# Side-chain swaps in a minibinder against TauB

The target was the taurine import ATP-binding protein TauB from Bacillota.

Target sequence: MSIRLKNVHADYEGKAIFTDFSLELPAHGALAVLGPSGSGKTTLLRLLAGLITPQKGAVEGLVGKTISMVFQENRLLPWCTSYENIALVQKKRLACPQTLAWLERMELAAWRDSYPNELSGGMQRRVALGRACAFGGDILLLDEPFTGIDEALRERLVPHIKSAAELIVLVTHDSEEAELFKAEKLVLDAV

Starting binder sequence: MDIVKKFLKKIKKHNKEDAIQILENQAEQIKVMYKYSKDDDDDDNNFSKELYEILKKLVKKLKK

Predicted structure:
């Protein structure tokens, strides 16, 4: 069953962000959502995540899907270590090989026992990425996922992230990120 | 039981209102994980739903 938005209307703070907006997502692989700030990139992710409901139209195809999302902010529990933040979403995984594997893939193995306030912003971002990828799911929603992460590290992380879910929806302002994911591109314009 | 008590003990070292906001944000993220998944005996779905309820319970305890 394909995922699609049908004739969606969605406002943010009284401003129409989407009006009669339709989109069919690819069945697998990646979709990159590009555009300037205020074009509706994050609103699209929130619609797909079910965090907002369209005023008109529908979002279809999500029933039966599991979704993992990386928000613009990292949303780490400050009283939990890197390991604990990632393991939180793992079933039956207190000594979880998958959590350790994702720490390694995010190049954070040496910081498994570090708390968020002991990590750089880019390291915190990689903990958030590792958590979402360790959960996996059918769909991975990424909202500007590489903030604070240099280009060389990003290139090393992308293959691991691509493997974590059947479909990736990437919100970015950087077309190079779309190329790294080999993503279909959707360009949103300022409304 | 033990995860709720563990978090409450650690949370007491933090600002109460900040902790509430952090937990609410985490609960939102967890809700996304299972919102559309099927109601079957999938252990991953049940775990995420239980975690969500635990986070909501923590918020209620912090508000009194």
């Amino acid at each position: 069953m394909s995922i699609r938005l049908k004739n969606v209307h969605a406002d943010y703070e009284g401003k129409a962000i989407f009006t009669d907006f339709s989109l069919e997502l690819p069945a697998h692989g990646a979709l990159a959502v590009l555009g300037p700030s205020g074009s509706g990139k994050t609103t699209l992710l929130r619609l797909l995540a079910g965090l907002i409901t369209p005023q008109k139209g529908a979002v279809e195809g999500l029933v039966g899907k599991t979704i993992s999302m990386v928000f613009q902010e990292n949303r780490l529990l400050p009283w939990c270590t890197s390991y604990e933040n990632i393991a939180l979403v793992q079933k039956k995984r207190l000594a979880c090989p998958q959590t350790l594997a994702w720490l390694e893939r995010m190049e954070l193995a040496a910081w498994r026992d570090s708390y968020p306030n002991e990590l750089s912003g880019g390291m915190q971002r990689r903990v958030a990425l590792g958590r979402a990828c360790a959960f996996g799911g059918d769909i991975l929603l990424l909202d500007e996922p590489f903030t604070g992460i240099d280009e060389a590290l990003r290139e090393r992380l992308v293959p691991h992230i691509k493997s974590a879910a059947e479909l990736i929806v990437l919100v970015t302002h950087d077309s190079e990120e779309a190329e790294l994911f080999k993503a279909e591109k959707l360009v949103l314009d300022a409304v | 039981m033990d995860i709720v008590k563990k978090f409450l003990k650690k949370i007491k070292k933090h600002n109460k209102e900040d902790a509430i906001q952090i937990l609410e944000n985490q609960a939102e993220q967890i809700k996304v994980m299972y919102k559309y998944s099927k109601d079957d005996d999938d252990d991953d779905n049940n775990f995420s739903k239980e975690l969500y309820e635990i986070l909501k319970k923590l918020v209620k305890k912090l508000k009194k």

All structures and binding outcomes here were computed predictions, not experimental measurements.

## Around the target's Trp79

The first design combined A19R and E28K. In the binder's second helix, Ala19 had rested against the target's Trp79, while Glu28 touched target Leu51 and formed a salt bridge with Arg75. Computed binding fell sharply, and the starting design was retained. No reliable pose emerged, although a lysine facing Arg75 would plausibly turn attraction into repulsion.

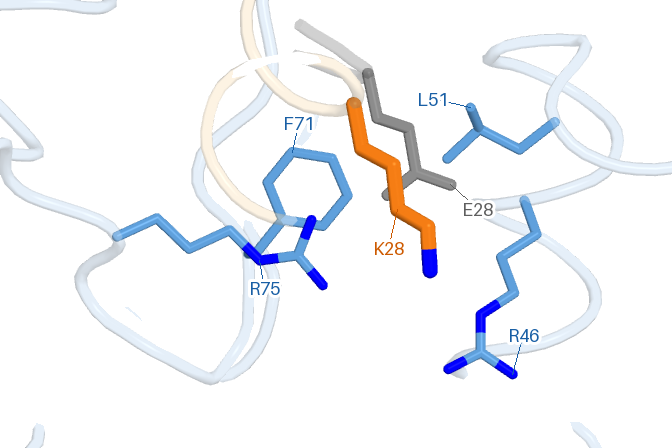
E28K near target Leu51, Phe71 and Arg75, with the old side chain gray, the new one orange and the target's residues blue. Here and below, any dashes link polar atoms that lie close in one sampled model; the discussion ignores those that don't recur across predictions.

Next came H14Y and F47H. The binder's loop residue His14 had lain against target Pro78 and Trp79, and its third-helix Phe47 against target Val89, Gln90 and Lys91. The modelled interaction got stronger, making this the best design so far. Tyr14 kept the packing and hydrogen-bonded to the Pro78 backbone, while His47 bonded to the backbone of target Leu88 and Gln90. Rings with polar groups may suit these exposed stretches of backbone, though neither swap was tested alone.

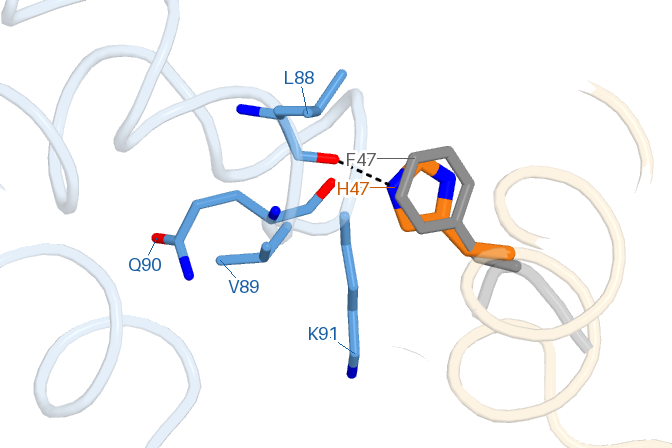
F47H beside target Leu88, Val89, Gln90 and Lys91.

L23M and Y36N altered the binder's Leu23, which touched target Trp79, and its loop residue Tyr36, which lay across target Gly50, Leu62 and Ile67. This design was predicted to bind more weakly and was dropped. Met23 still met Trp79, and Asn36 preserved a backbone hydrogen bond with target Gly64, but its side chain reached only Leu62. The lost ring's packing was the likelier cost.

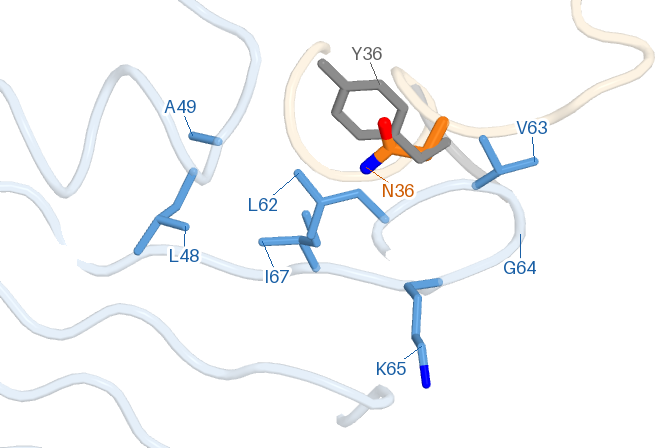
Y36N near target Leu62, Gly64 and Ile67.

## The third helix and the salt bridge to Arg75

D41Q, N45L and S48I were then made together. The binder's Asp41, in a loop, and Asn45, in the third helix, had no lasting target contact, and Ser48 only grazed target Phe135. Computed binding went up, and the swaps joined H14Y and F47H in the best design so far. Gln41 hydrogen-bonded to the target's Gly64 backbone, Leu45 met target Thr66 and Phe135, and Ile48 settled against target Val89 and Phe135. Covering this hydrophobic patch probably helped, although the swaps' separate contributions were unknown.

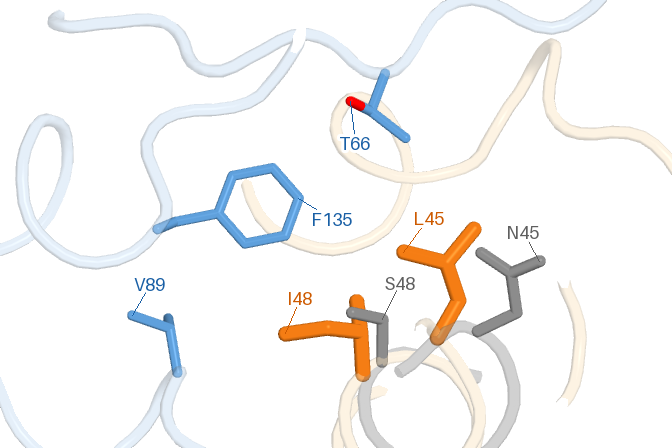
S48I and N45L with target Thr66, Val89 and Phe135.

L23E and E28D revisited the binder's Leu23, on target Trp79, and Glu28, paired with target Arg75. The modelled interaction became much weaker. Glu23 still touched Trp79, but Asp28 scarcely reached Arg75. Aspartate was apparently too short for the salt bridge, and a charge against the tryptophan may have added to the cost.

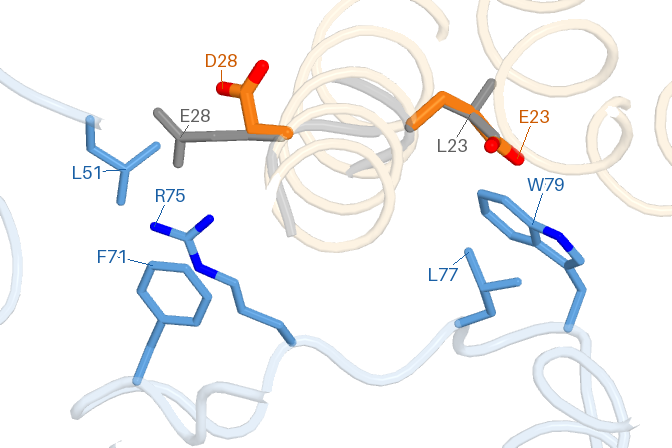
E28D and L23E near target Arg75, Leu77 and Trp79.

E28M, I48F and L51I replaced the binder's salt-bridging Glu28, its Ile48 on target Val89 and Phe135, and its Leu51 on target Leu88. The design was predicted to bind far more weakly. Phe48 additionally reached target Gln90 and Lys91, and Ile51 stayed on Leu88. Met28 touched the target's Leu51 but could not pair with Arg75, a loss that may have outweighed the extra packing.

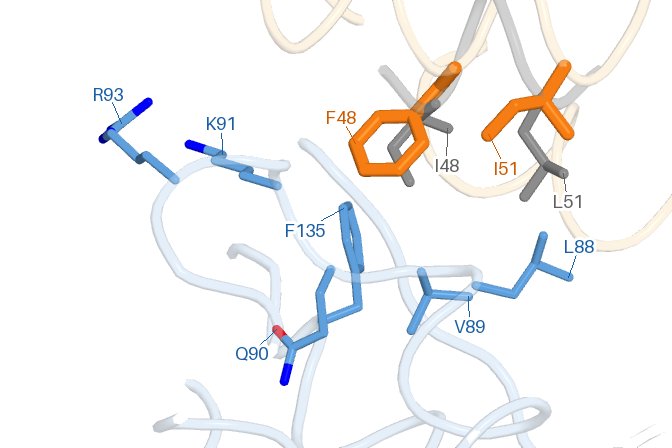
I48F and L51I near target Leu88, Val89, Lys91 and Phe135.

## The second helix and the following loop

E28M was also paired with Y36V, changing the binder's partner for target Arg75 and its ring over target Gly50, Leu62 and Ile67. Computed binding went down. Met28 again offered only packing, and Val36 made no persistent contact, suggesting that a small hydrophobic side chain could not stand in for tyrosine.

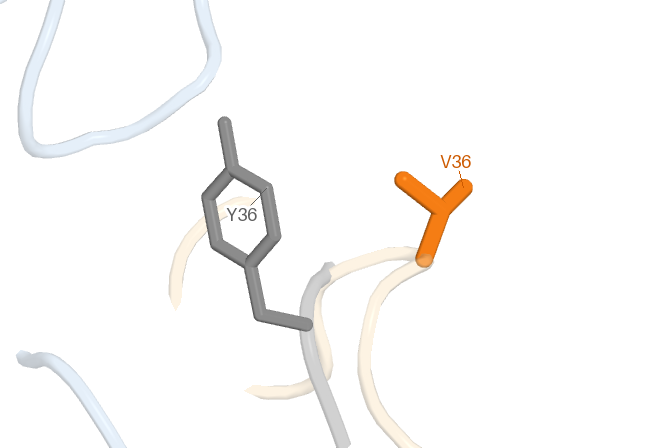
Y36V, with the earlier binder overlaid on the new pose and no target residue near enough to draw.

Another design carried Q26E, E28V and I48F. The binder's Gln26 had touched target Leu77 and Leu88, Glu28 had engaged target Arg75, and Ile48 had covered target Val89 and Phe135. The modelled interaction weakened. Glu26 left Leu88 but formed a salt bridge with target Arg131, Phe48 kept isoleucine's partners, and Val28 only brushed the target. The new charge pair seemingly did not compensate for the old one.

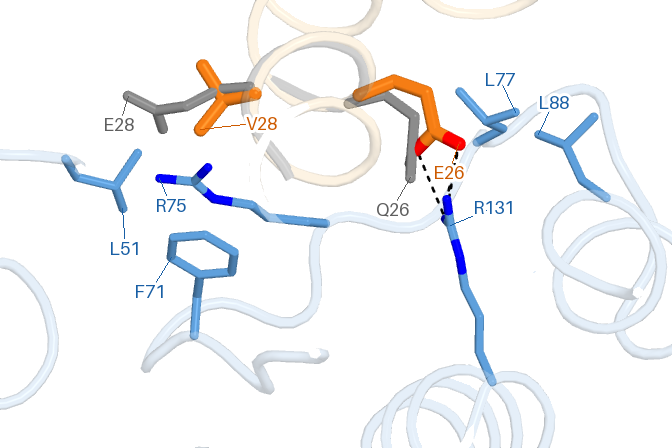
Q26E and E28V near target Arg75, Leu77, Leu88 and Arg131.

Q26I, I30Q and L45Q changed the binder's Gln26, on target Leu77 and Leu88, Ile30, at the edge of target Val89, and Leu45, on target Thr66 and Phe135. Computed binding dropped steeply. Ile26 touched target Arg75 and Leu77, while both new glutamines made only glancing contact. Binder Gln29, Met33 and Gln41 lost hydrogen bonds to the target's backbone, hinting at a wider disturbance that no single swap explained.

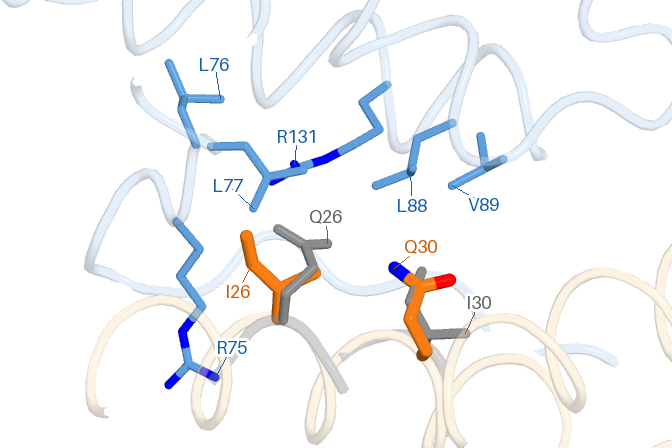
Q26I and I30Q near target Arg75, Leu77, Leu88 and Val89.

## The first and third helices

F7I and L45I replaced the binder's first-helix Phe7, on target Leu77 and Cys80, and Leu45, on target Thr66 and Phe135. Predicted binding was essentially unchanged, so the best design so far remained in place. Ile7 touched target Trp79 and Cys80, whereas Ile45 barely met Thr66. Binder Ile3 gained packing and Lys6 a salt bridge with target Glu84, perhaps offsetting the losses, which included the hydrogen bonds from binder Tyr14 and Gln41.

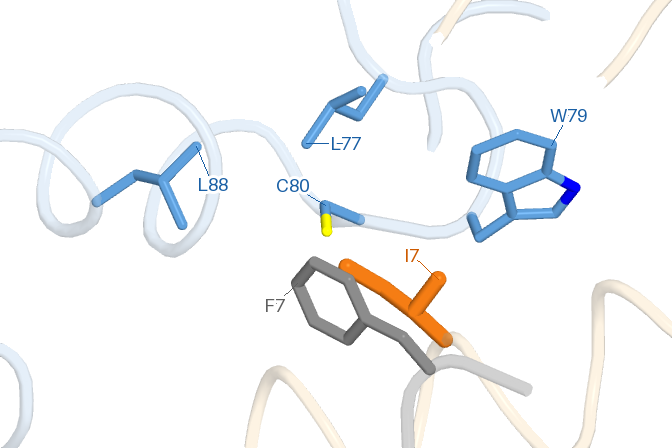
F7I beside target Leu77, Trp79 and Cys80.

Y14F, E28A and I48F altered the binder's Tyr14, hydrogen-bonded to target Pro78, Glu28, paired with target Arg75, and Ile48, on target Val89 and Phe135. Much weaker binding was predicted. Both phenylalanines preserved the packing, but Phe14 lacked the hydrogen bond and Ala28 lost steady contact. Since the preceding design had tolerated losing that hydrogen bond, the missing salt bridge was the stronger suspect.

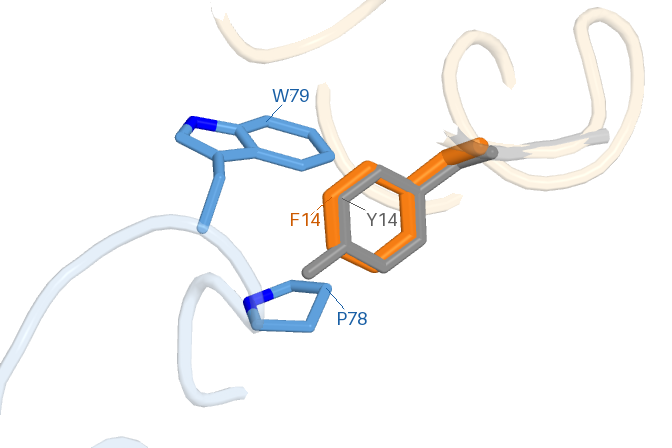
Y14F beside target Pro78 and Trp79.

A19N and L51N changed the binder's Ala19, by now only skimming target Trp79, and its Leu51, on target Leu88. Computed binding declined. Asn19 met Trp79, and Asn51 both touched Leu88 and hydrogen-bonded to its backbone, although binder Gln41 left target Gly64 and Asp44 lost its salt bridge with target Lys91. The contacts gave no clear explanation; partly burying polar amides may have been costly.

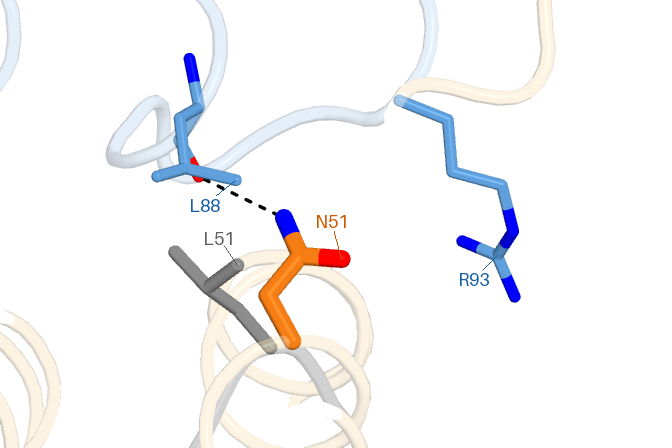
L51N near target Leu88 and Arg93.

## Charged and backbone contacts

E28A, D44E and L45P affected the binder's salt bridges from Glu28 to target Arg75 and Asp44 to target Lys91, along with Leu45 on target Phe135. The modelled interaction got weaker. Glu44 paired with target Arg93 instead, Ala28 hardly touched the target, and Pro45 had no stable contact. Besides the lost pairing with Arg75, proline may have strained the third helix.

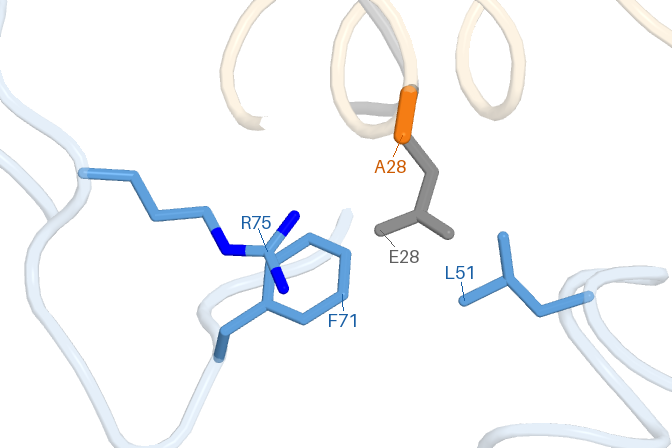
E28A near target Leu51, Phe71 and Arg75.

I30L, K35L and Y36N changed the binder's Ile30, grazing target Val89, Lys35, hydrogen-bonded to the target's Gly50 backbone, and Tyr36, spanning target Gly50, Leu62 and Ile67. The design was predicted to bind less tightly. Leu30 stayed peripheral, Leu35 touched Gly50 without the hydrogen bond, and Asn36 again packed only against Leu62. The loop's reduced hold was the likely cause.

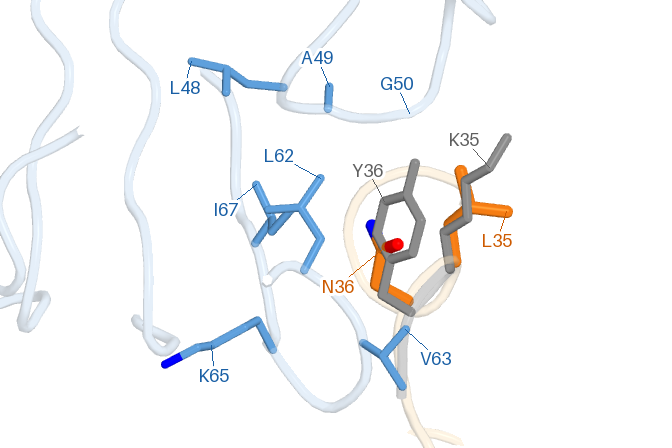
Y36N and K35L near target Gly50, Leu62 and Ile67.

N15S and Q29Y replaced the binder's Asn15, a loop residue with no regular target contact, and Gln29, which touched target Phe71 and hydrogen-bonded to the target's Met69 backbone. Computed binding went down. Ser15 remained uninvolved, while Tyr29 kept Phe71 but bonded to target Arg131 instead of Met69. The bulky ring probably fitted this site less well than glutamine.

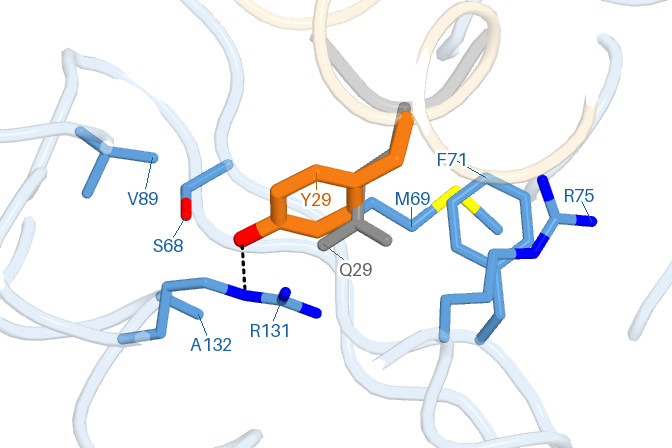
Q29Y among target Met69, Phe71, Arg75 and Arg131.

## What the predictions favored

The best design overall carried H14Y, F47H, D41Q, N45L and S48I. It had a confidently modelled interface and was predicted to bind far more tightly than the starting design.

Final binder sequence: MDIVKKFLKKIKKYNKEDAIQILENQAEQIKVMYKYSKDDQDDDLNHIKELYEILKKLVKKLKK

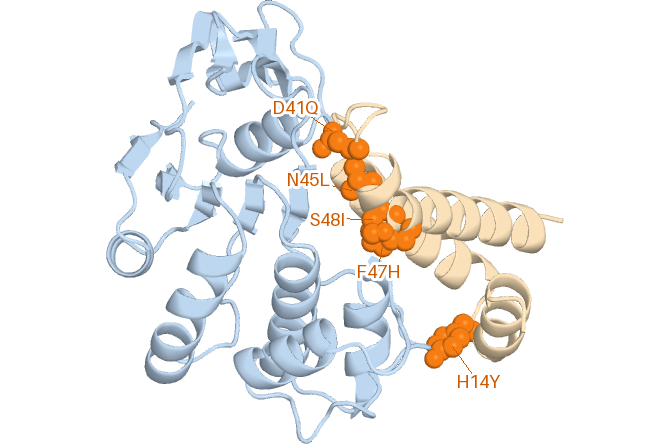
The final complex, with the target pale blue, the binder pale orange and the side chains that differ from the start as orange spheres.

The predictions favored hydrophobic cover on the target's Val89 and Phe135, supplied by binder Met33, Leu45 and Ile48, and on target Leu77 to Cys80, supplied by binder Phe7, Ile11, Tyr14, Ile22 and Leu23. They also favored side chains able to hydrogen-bond to exposed target backbone, as binder Tyr14, Gln29, Lys35, Gln41 and His47 did.

The most consistent preferences were for binder Glu28, long and acidic enough to pair with target Arg75, and binder Tyr36, broad enough to span target Gly50, Leu62 and Ile67. Every design replacing either was predicted to bind more weakly, though always alongside other swaps. The predictions therefore argued against shortening, neutralizing or reversing the charge of the binder's side chain at 28, or shrinking the one at 36. More tentatively, they disfavored a bulky ring at binder position 29, proline at 45, and polar replacements for the leucines at 23, 45 and 51.